# Fitting a nanobody to the strands and loops of a Streptomyces protein

A tryptophan, with its broad two-ring side chain, sits on a loop beside the strands that form this binding site. The target is a DUF6303 family protein from an unclassified Streptomyces, possibly just one domain of it, and the binder is a 118-residue nanobody. All structures and effects described here come from computation, and none from experiment.

Target sequence: MFRAQMTNSGDSWCLYVVLLGVEHWPQRVWPSGHGVPTLVERAQALADMGYEIAPAEWWSWGEYGTDPVDPAGHAALYASVQVIRVSLVASR

Starting nanobody: EVQLQESGGGLVQAGGSLRLSCAASGSTSGIVLEGWYRQAPGKQREVVAVIYISGITDYVDSVKGRFTISRDNAKNTVYLQMNSLKPEDTAVYYCNVIIGGDALEQEWGKGTLVTVSS

Modelled complex:
Amino acid sequence: MFRAQMTNSGDSWCLYVVLLGVEHWPQRVWPSGHGVPTLVERAQALADMGYEIAPAEWWSWGEYGTDPVDPAGHAALYASVQVIRVSLVASR
Amino acid sequence: EVQLQESGGGLVQAGGSLRLSCAASGSTSGIVLEGWYRQAPGKQREVVAVIYISGITDYVDSVKGRFTISRDNAKNTVYLQMNSLKPEDTAVYYCNVIIGGDALEQEWGKGTLVTVSS
Repeated sequence: MFRAQMTNSGDSWCLYVVLLGVEHWPQRVWPSGHGVPTLVERAQALADMGYEIAPAEWWSWGEYGTDPVDPAGHAALYASVQVIRVSLVASR
Repeated sequence: EVQLQESGGGLVQAGGSLRLSCAASGSTSGIVLEGWYRQAPGKQREVVAVIYISGITDYVDSVKGRFTISRDNAKNTVYLQMNSLKPEDTAVYYCNVIIGGDALEQEWGKGTLVTVSS
């Protein structure tokens, strides 16, 4: 099992699969102003990386980087989901 | 920029416990993943434990049930509680953070030696 995480930096979204012990991870960046990638866009990006959302799993959302002493500051957002690697023998 | 300071390594008897700490300073609001890695002599550096922004944790099988990763957001510090230590846990332990943005960046600590004697 692997975990994909999607985070924003300002208006840009980055989706990546966490590969522990690996220096560079597969990732997709959407340009500033795109908005939250749609479920289809996320699924396609994961498929392009060789992954799919694990059975019975759903995206979980939260905030990060929020400064509790600056309530007027904008929070950054994350989403996360378990993924599985697409099998090389699945196409028969 | 993020700086990492590790502490808590040392010599311990098999079956003993140690607690490693990794204090992060600088621009820490961009951290999206934190973890502990280790490198034994002659081996490649391997993941030990990670903690995601969500608080979800994951561990390599050889330490499950013995090691616990945790985070204190007020102190910007990640801990690794190591219980029931074995000689095969002997390694240099490294703290690692992943920083989000247009491209992911990693920052590594300098490492802290853990020696488990039989």

Residues are numbered sequentially along each chain, without an antibody numbering scheme. The tryptophan is the target's Trp25, and the starting binder meets it with Leu33 of CDR1 and Ile98 of CDR3. Elsewhere, the binder's CDR2 lies against the target's Arg3, Val18, Leu20, Tyr64 and Tyr78. Each round alters the current lead, the best design so far, and is judged against it.

## The tip of CDR3

Round 1 puts asparagine in place of the binder's Asp102. For this binder, the substitution is predicted to be binding-neutral. The aspartate only grazes the target's Ser12 and Val29, whereas the asparagine forms a hydrogen bond to Ser12. A new bond need not bring a net gain, perhaps because both partners could otherwise bond to water. The lead keeps Asp102.

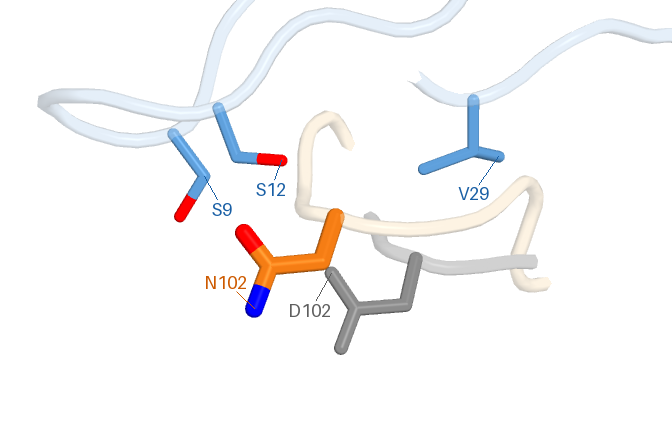
Asparagine (orange) in place of the binder's Asp102 (gray), with the target's Ser9, Ser12 and Val29 in blue. Only one of the repeated predictions is pictured each time, with dashes for its possible hydrogen bonds; the text follows the consensus of the predictions, so the two can differ.

Round 2 tries serine in place of Ala103. The binder with this substitution should bind the target more avidly than the current lead. Alanine brushes the target's Gln27, and serine also reaches Cys14 and Val29, though only lightly. A small hydroxyl may suit this partly polar surface, but such faint contacts leave the cause uncertain. Ser103 is carried forward.

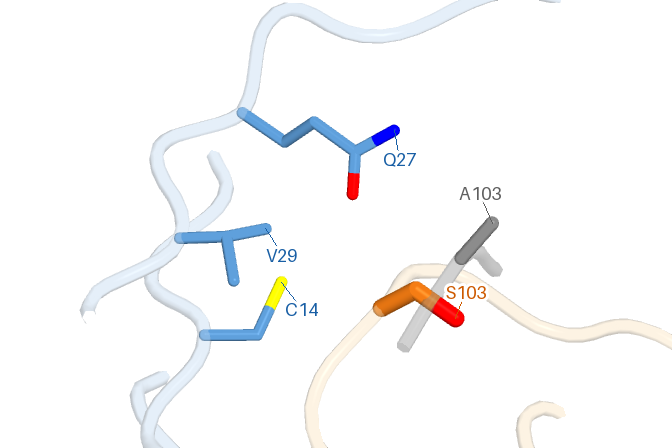
Serine in place of Ala103, with the target's Cys14, Gln27 and Val29.

## CDR2 and its neighbouring loops

Round 3 places asparagine at Asp58 in CDR2. Introduced into this binder, it is predicted to be a major setback for binding. The aspartate packs against the target's Leu20, while the variant cannot be placed on the target with confidence. The two side chains are nearly the same shape, so that contact does not explain the loss. Asp58 stays.

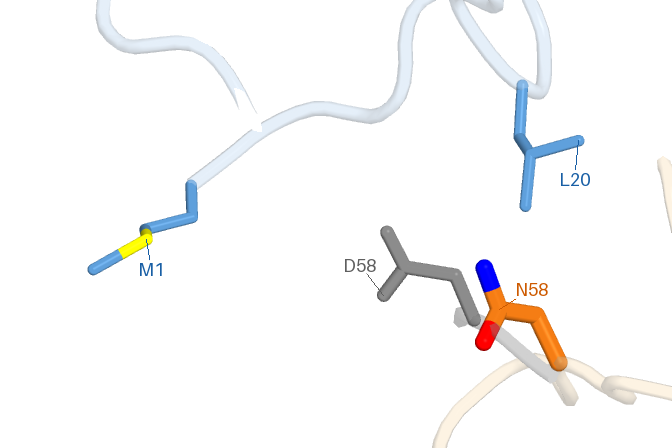
Asparagine in place of Asp58, with the target's Met1 and Leu20.

Round 4 combines serine in place of Ile31, serine in place of Asp58, glycine in place of Asp102 and tyrosine in place of Ser103. Relative to the current lead, these make a far poorer predicted binder. In the lead, Ile31 skims the target's Tyr64, Asp58 rests on Leu20, Asp102 rests on Ser12, and Ser103 lies near Cys14, Gln27 and Val29. The variant has no reliable pose and is dropped. Losing Asp58 is a suspect after round 3, but the blame cannot be divided.

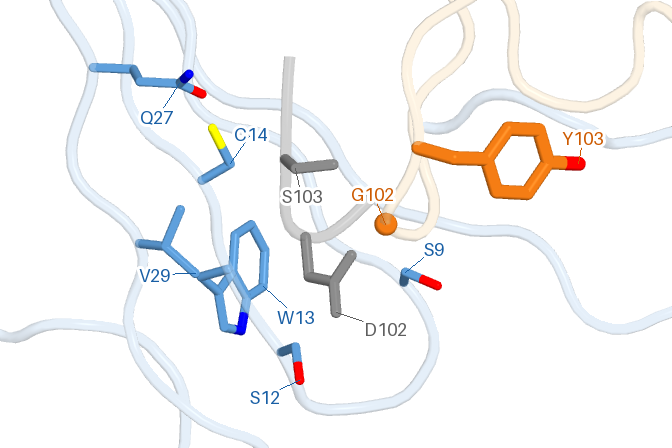
Glycine in place of Asp102 and tyrosine in place of Ser103, laid onto the earlier design's pose near the target's Ser12, Cys14, Gln27 and Val29.

Round 5 puts glutamine in place of Tyr52 in CDR2. For this binder, the substitution is expected to hinder binding severely. The tyrosine packs against the target's Arg3 and Val18, where a flat ring can serve both a long, positively charged side chain and a hydrophobic one. Glutamine offers no such face, which may be why no convincing complex emerges. Tyr52 stays.

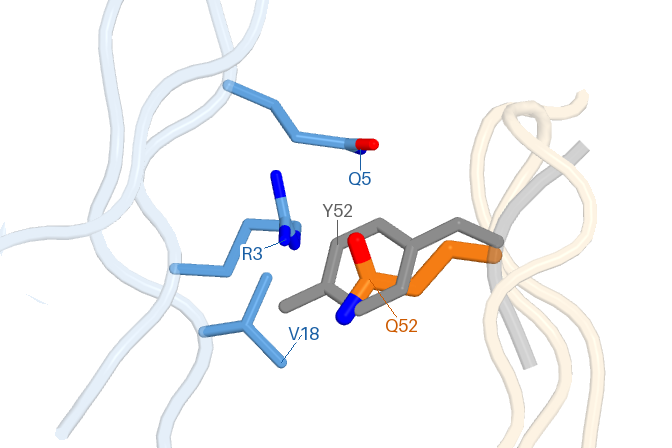
Glutamine in place of Tyr52, with the target's Arg3, Gln5 and Val18.

Round 6 tries aspartate in place of Tyr52. This binder should bind the target far less avidly than the current lead. A negative charge might look like a natural partner for the target's Arg3, yet the pose is again undetermined. Charge apparently cannot stand in for the ring's packing on Arg3 and Val18, and the lead is unchanged.

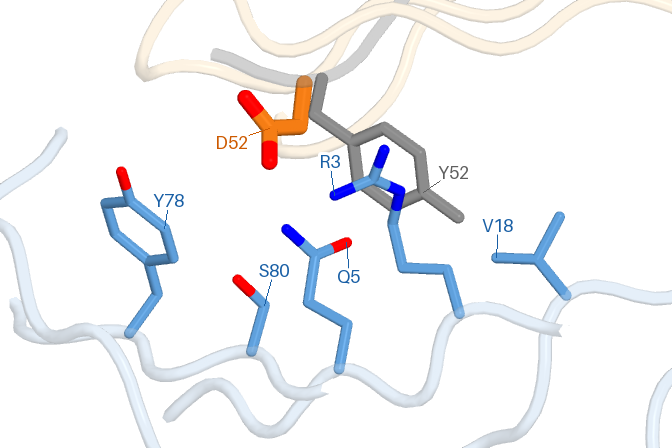
Aspartate in place of Tyr52, with the target's Arg3, Gln5, Val18 and Tyr78.

## CDR3 and CDR1 across the central strands

Round 7 places lysine at Gln106, toward the end of CDR3. Introduced into this binder, it is a predicted improvement for binding. Glutamine hardly reaches the target's Glu23, whereas lysine hydrogen-bonds to the backbone of Glu23 and packs on Trp25. The binder's Val60 also gains contact with the target's Leu20. Lysine probably suits this spot because its hydrocarbon stem can lie along the tryptophan while its amine reaches the loop backbone. Lys106 joins the lead.

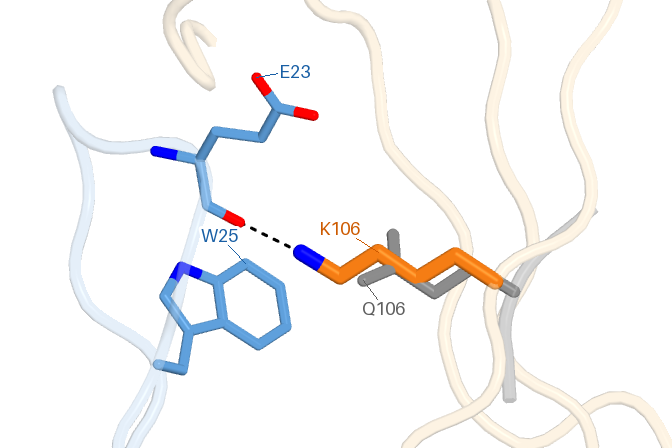
Lysine in place of Gln106, with the target's Glu23 and Trp25.

Round 8 brings methionine in place of Gly30, leucine in place of Ile53, isoleucine in place of Gly100 and glutamine in place of Asp102. Relative to the current lead, they make a poorer predicted binder. Position 30 trades a faint touch on the target's Tyr64 for one on Ser9. Leu53 keeps the target's Tyr64 and Tyr78 and adds Gln5, and Ile100 packs on Cys14, but Gln102 loses Ser12.

The pose also shifts. The binder's Gly101 gains a hydrogen bond to the target's Ser9, while backbone bonds from the binder's Ser29 and Val47 to the target's Gly65 and Gly21 disappear. The added packing may not repay those losses, and the set is discarded.

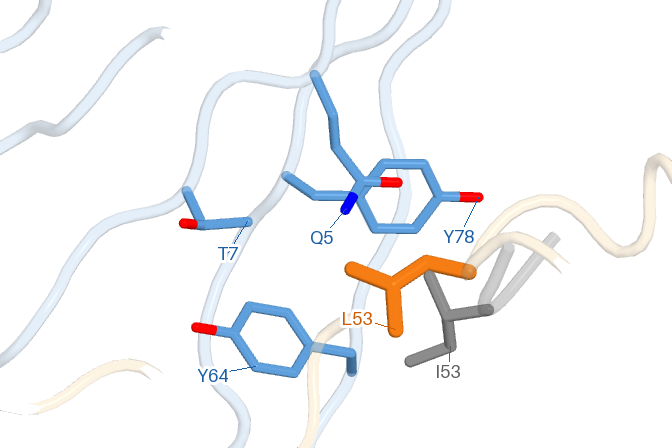
Leucine in place of Ile53, with the target's Gln5, Thr7, Tyr64 and Tyr78.

Round 9 combines aspartate in place of Ser29, isoleucine in place of Leu33, valine in place of Ile98 and asparagine in place of Asp102. For this binder, the combination is predicted to help binding. Asp29 retains the backbone bond with the target's Gly65. Ile33 faces the target's Gln5 and Tyr16, where leucine had met Trp25, and Val98 still covers that tryptophan. Asn102 packs on the target's Ser9 and Ser12 and hydrogen-bonds to Ser12.

Nearby, the backbone of the binder's Gly101 gains a bond to the target's Tyr64, while that of Val32 loses its bond to Gln5. Asn102 was neutral alone in an earlier lead, so the gain can only be credited to the group. All four are carried forward.

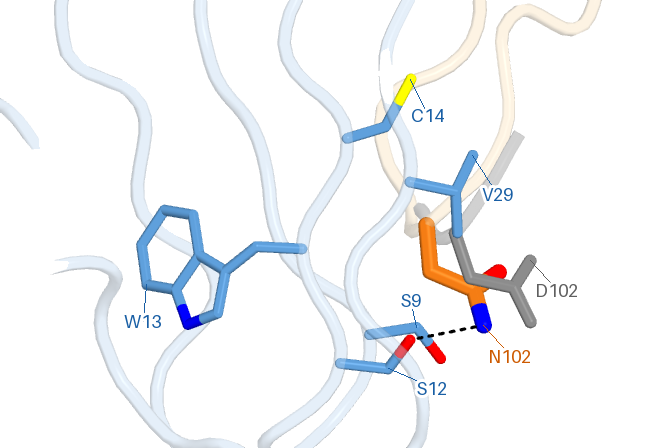
Asparagine in place of Asp102, with the target's Ser9, Ser12, Cys14 and Val29.

Round 10 puts proline in place of Gly101 in CDR3. The binder with this substitution should bind far less avidly than the current lead. The glycine backbone hydrogen-bonds to the target's Thr7 and Tyr64. Proline packs on Thr7, Asn8 and Ser9 but makes neither bond, and the binder's Ile33 slips off the target's Gln5 and Tyr16. A side chain here probably keeps the backbone from settling against the target, and proline also lacks an amide hydrogen to donate. Gly101 stays.

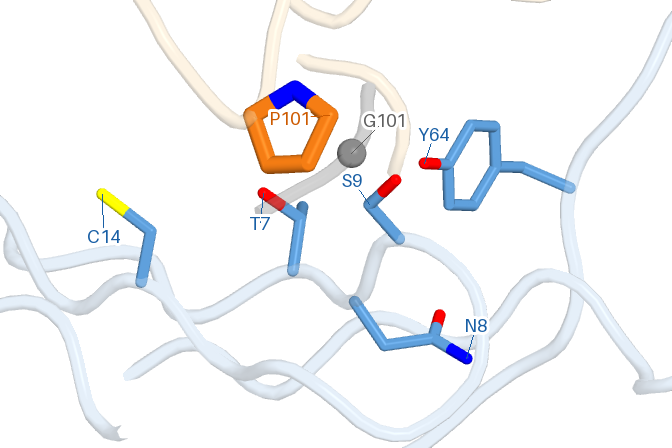
Proline in place of Gly101, with the target's Thr7, Asn8, Ser9 and Tyr64.

Round 11 tries leucine in place of Val32 in CDR1. Introduced into this binder, it is a large predicted setback. Both side chains pack on the target's Thr7 and Tyr64, and leucine reaches Tyr78 as well. However, the framework residues Tyr37 and Glu46 lose their contacts with the target's Glu23 and Gly21. The extra carbon may act as a wedge in a space that valine already fills, so Val32 is retained.

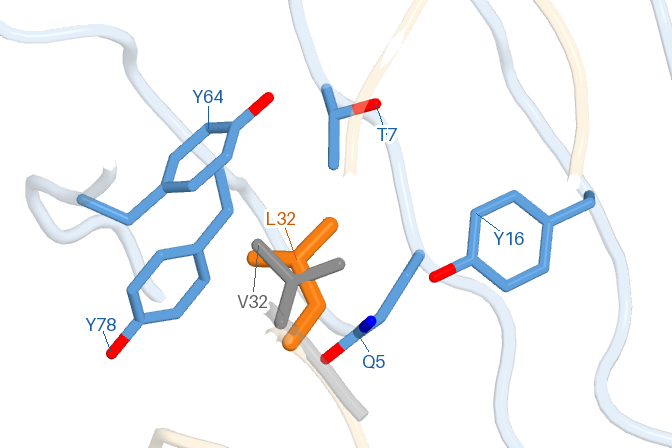
Leucine in place of Val32, with the target's Thr7, Tyr64 and Tyr78.

## The Arg3 patch and the CDR3 surface

Round 12 again puts glutamine in place of Tyr52. Relative to the current lead, this makes a much poorer predicted binder. This time there is a pose to inspect: glutamine merely brushes the target's Arg3 and Gln5 and leaves Val18 behind. The framework contacts with the target's Gly21 and Glu23 seen in round 11 are lost here too. The ring seems just as necessary in this lead, and it stays.

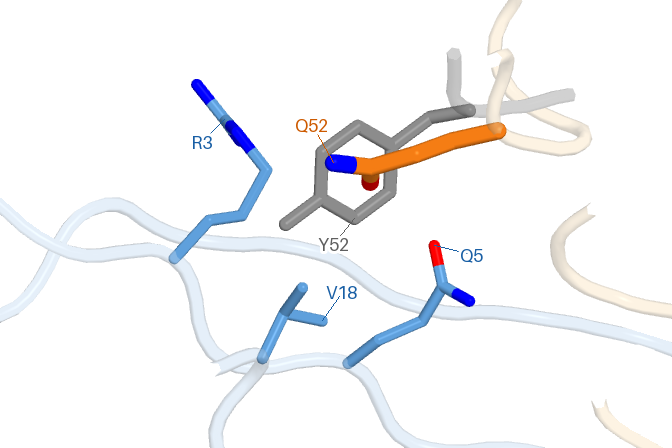
Glutamine in place of Tyr52, with the target's Arg3, Gln5 and Val18.

Round 13 changes CDR3 with serine in place of Gly100, glutamate in place of Asn102, and phenylalanine in place of both Ser103 and Leu104. For this binder, the set is predicted to hinder binding greatly. Ser100 gains a hydrogen bond to the target's Thr7, but Glu102 loses the one to Ser12, and Phe103 finds no lasting partner. Phe104 keeps the target's Trp25 and Gln27 while giving up Tyr16 and the backbone bond to Gln27. The loop may be too bulky to seat properly, though no single cause is isolated. None is kept.

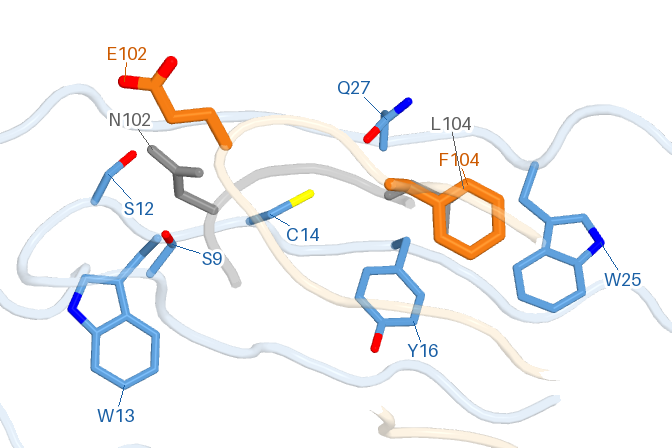
Phenylalanine in place of Leu104 and glutamate in place of Asn102, with the target's Ser12, Tyr16, Trp25 and Gln27.

Round 14 tries leucine in place of Asn102. This binder should bind less avidly than the current lead. Leucine spreads beyond the target's Ser9 and Ser12 onto Trp13, Cys14 and Val29, but cannot hydrogen-bond to Ser12, and some framework packing is lost. Since aspartate did as well as asparagine in round 1, compact polar character may matter more than that particular bond. Asn102 remains.

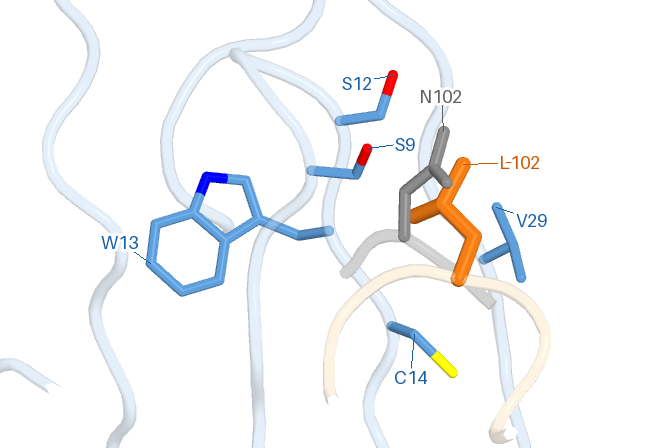
Leucine in place of Asn102, with the target's Ser9, Ser12, Trp13, Cys14 and Val29.

Round 15 combines phenylalanine in place of Tyr52, aspartate in place of Asn102, alanine in place of Ser103 and arginine in place of Lys106. Introduced into this binder, they are predicted to be a serious setback. Phe52 still packs on the target's Arg3 and Val18, and Arg106 still meets Trp25 and the Glu23 backbone. Asp102 loses the bond to the target's Ser12, and Ala103 only grazes Gln27. Undoing the helpful serine may contribute, but these modest contact changes do not account for so large a fall. The lead stands.

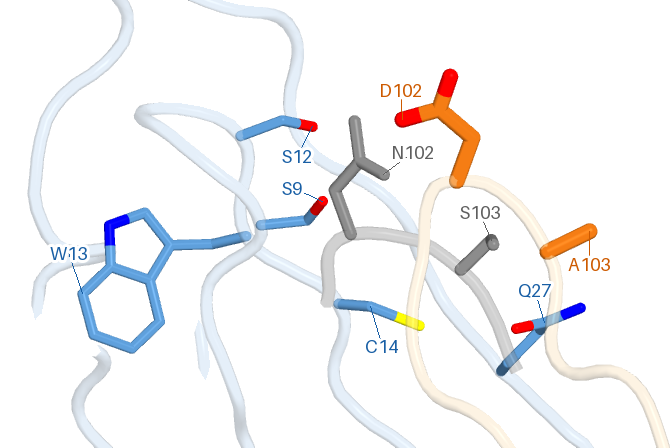
Aspartate in place of Asn102 and alanine in place of Ser103, with the target's Ser9, Ser12, Cys14 and Gln27.

Round 16 tests phenylalanine in place of Leu104 on its own. Relative to the current lead, it makes a far poorer predicted binder. Both residues pack on the target's Tyr16, Trp25 and Gln27, but only with leucine does the backbone hydrogen-bond to Gln27. That bond also vanished in round 13, suggesting that the larger ring holds the chain away from the strand. Leu104 is kept.

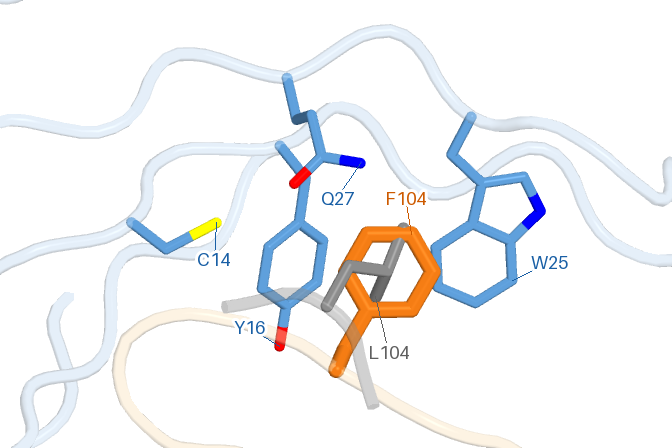
Phenylalanine in place of Leu104, with the target's Tyr16, Trp25 and Gln27.

Round 17 puts threonine in place of Tyr52. For this binder, the substitution is expected to hinder binding sharply. Threonine retains a hydroxyl but is probably too short to span the target's Arg3 and Val18, and the variant has no dependable pose. Tyr52 remains.

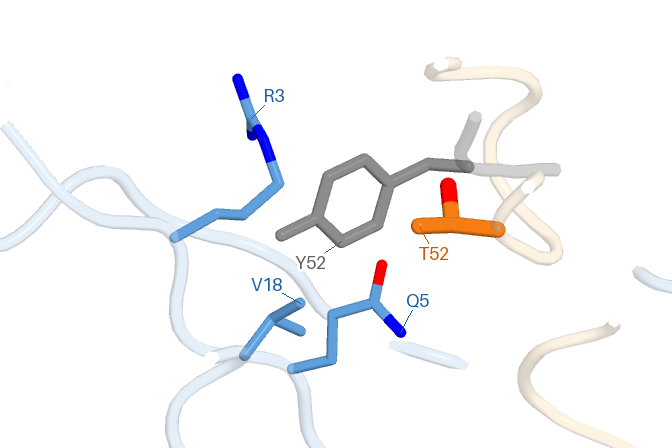
Threonine in place of Tyr52, with the target's Arg3, Gln5 and Val18.

Round 18 tries leucine in place of Gly101. The binder with this substitution should bind far less avidly than the current lead. The backbone bonds to the target's Thr7 and Tyr64 disappear, leaving only a glancing touch on Asn8. Unlike proline, leucine has an amide hydrogen, so their shared result points to a need for glycine's small size or flexibility. The substitution is dropped.

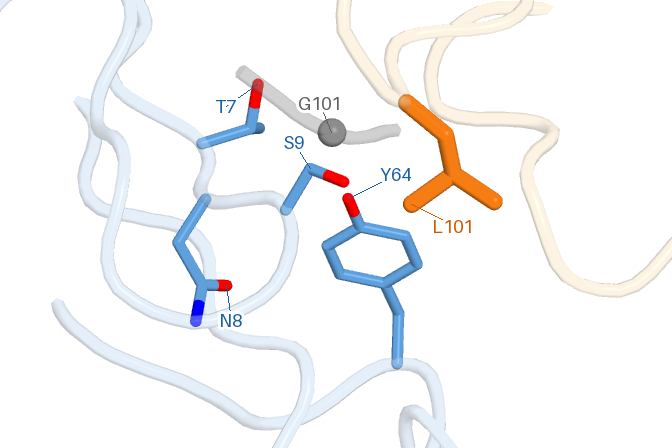
Leucine in place of Gly101, with the target's Thr7, Asn8, Ser9 and Tyr64.

## The whole interface

The best design is the lead from round 9, which carries Asp29, Ile33, Val98, Asn102, Ser103 and Lys106. It is predicted to bind far better than the starting nanobody, although its modelled interface is only moderately certain.

Final nanobody: EVQLQESGGGLVQAGGSLRLSCAASGSTDGIVIEGWYRQAPGKQREVVAVIYISGITDYVDSVKGRFTISRDNAKNTVYLQMNSLKPEDTAVYYCNVVIGGNSLEKEWGKGTLVTVSS

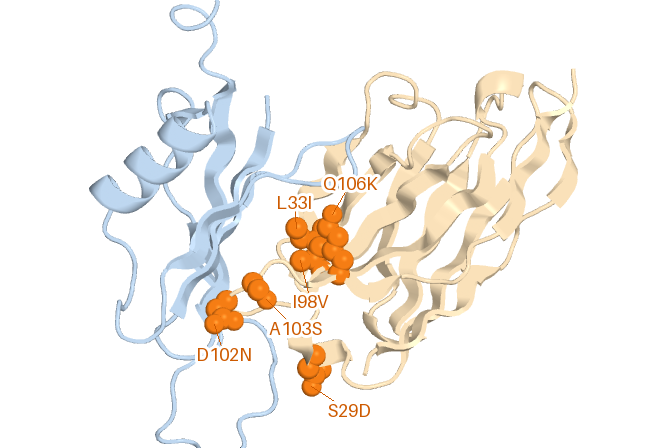
The final complex, with the target in pale blue, the binder in pale orange and the side chains that differ from the start as orange spheres.

Around the target's Trp25, the predictions favor aliphatic packing from the binder's Val47, Val98 and Leu104, with Lys106 reaching on to the Glu23 backbone. Over the target's Arg3 and Val18 they favor Tyr52, as phenylalanine was never tested alone. Beside the target's Leu20 they favor Asp58, for reasons that remain unclear. Against the target's Thr7 and Tyr64 they favor a compact Val32 and the bare backbone of Gly101, and at the CDR3 tip, small polar residues such as Asn102 and Ser103.

They disfavor smaller polar replacements for the binder's Tyr52, a side chain at 101, and extra bulk at 32 or 104. Above all, they favor a close fit that preserves the backbone hydrogen bonds and the framework's hold on the target's loop from Leu20 to Glu23, even over side chains that touch more of the target.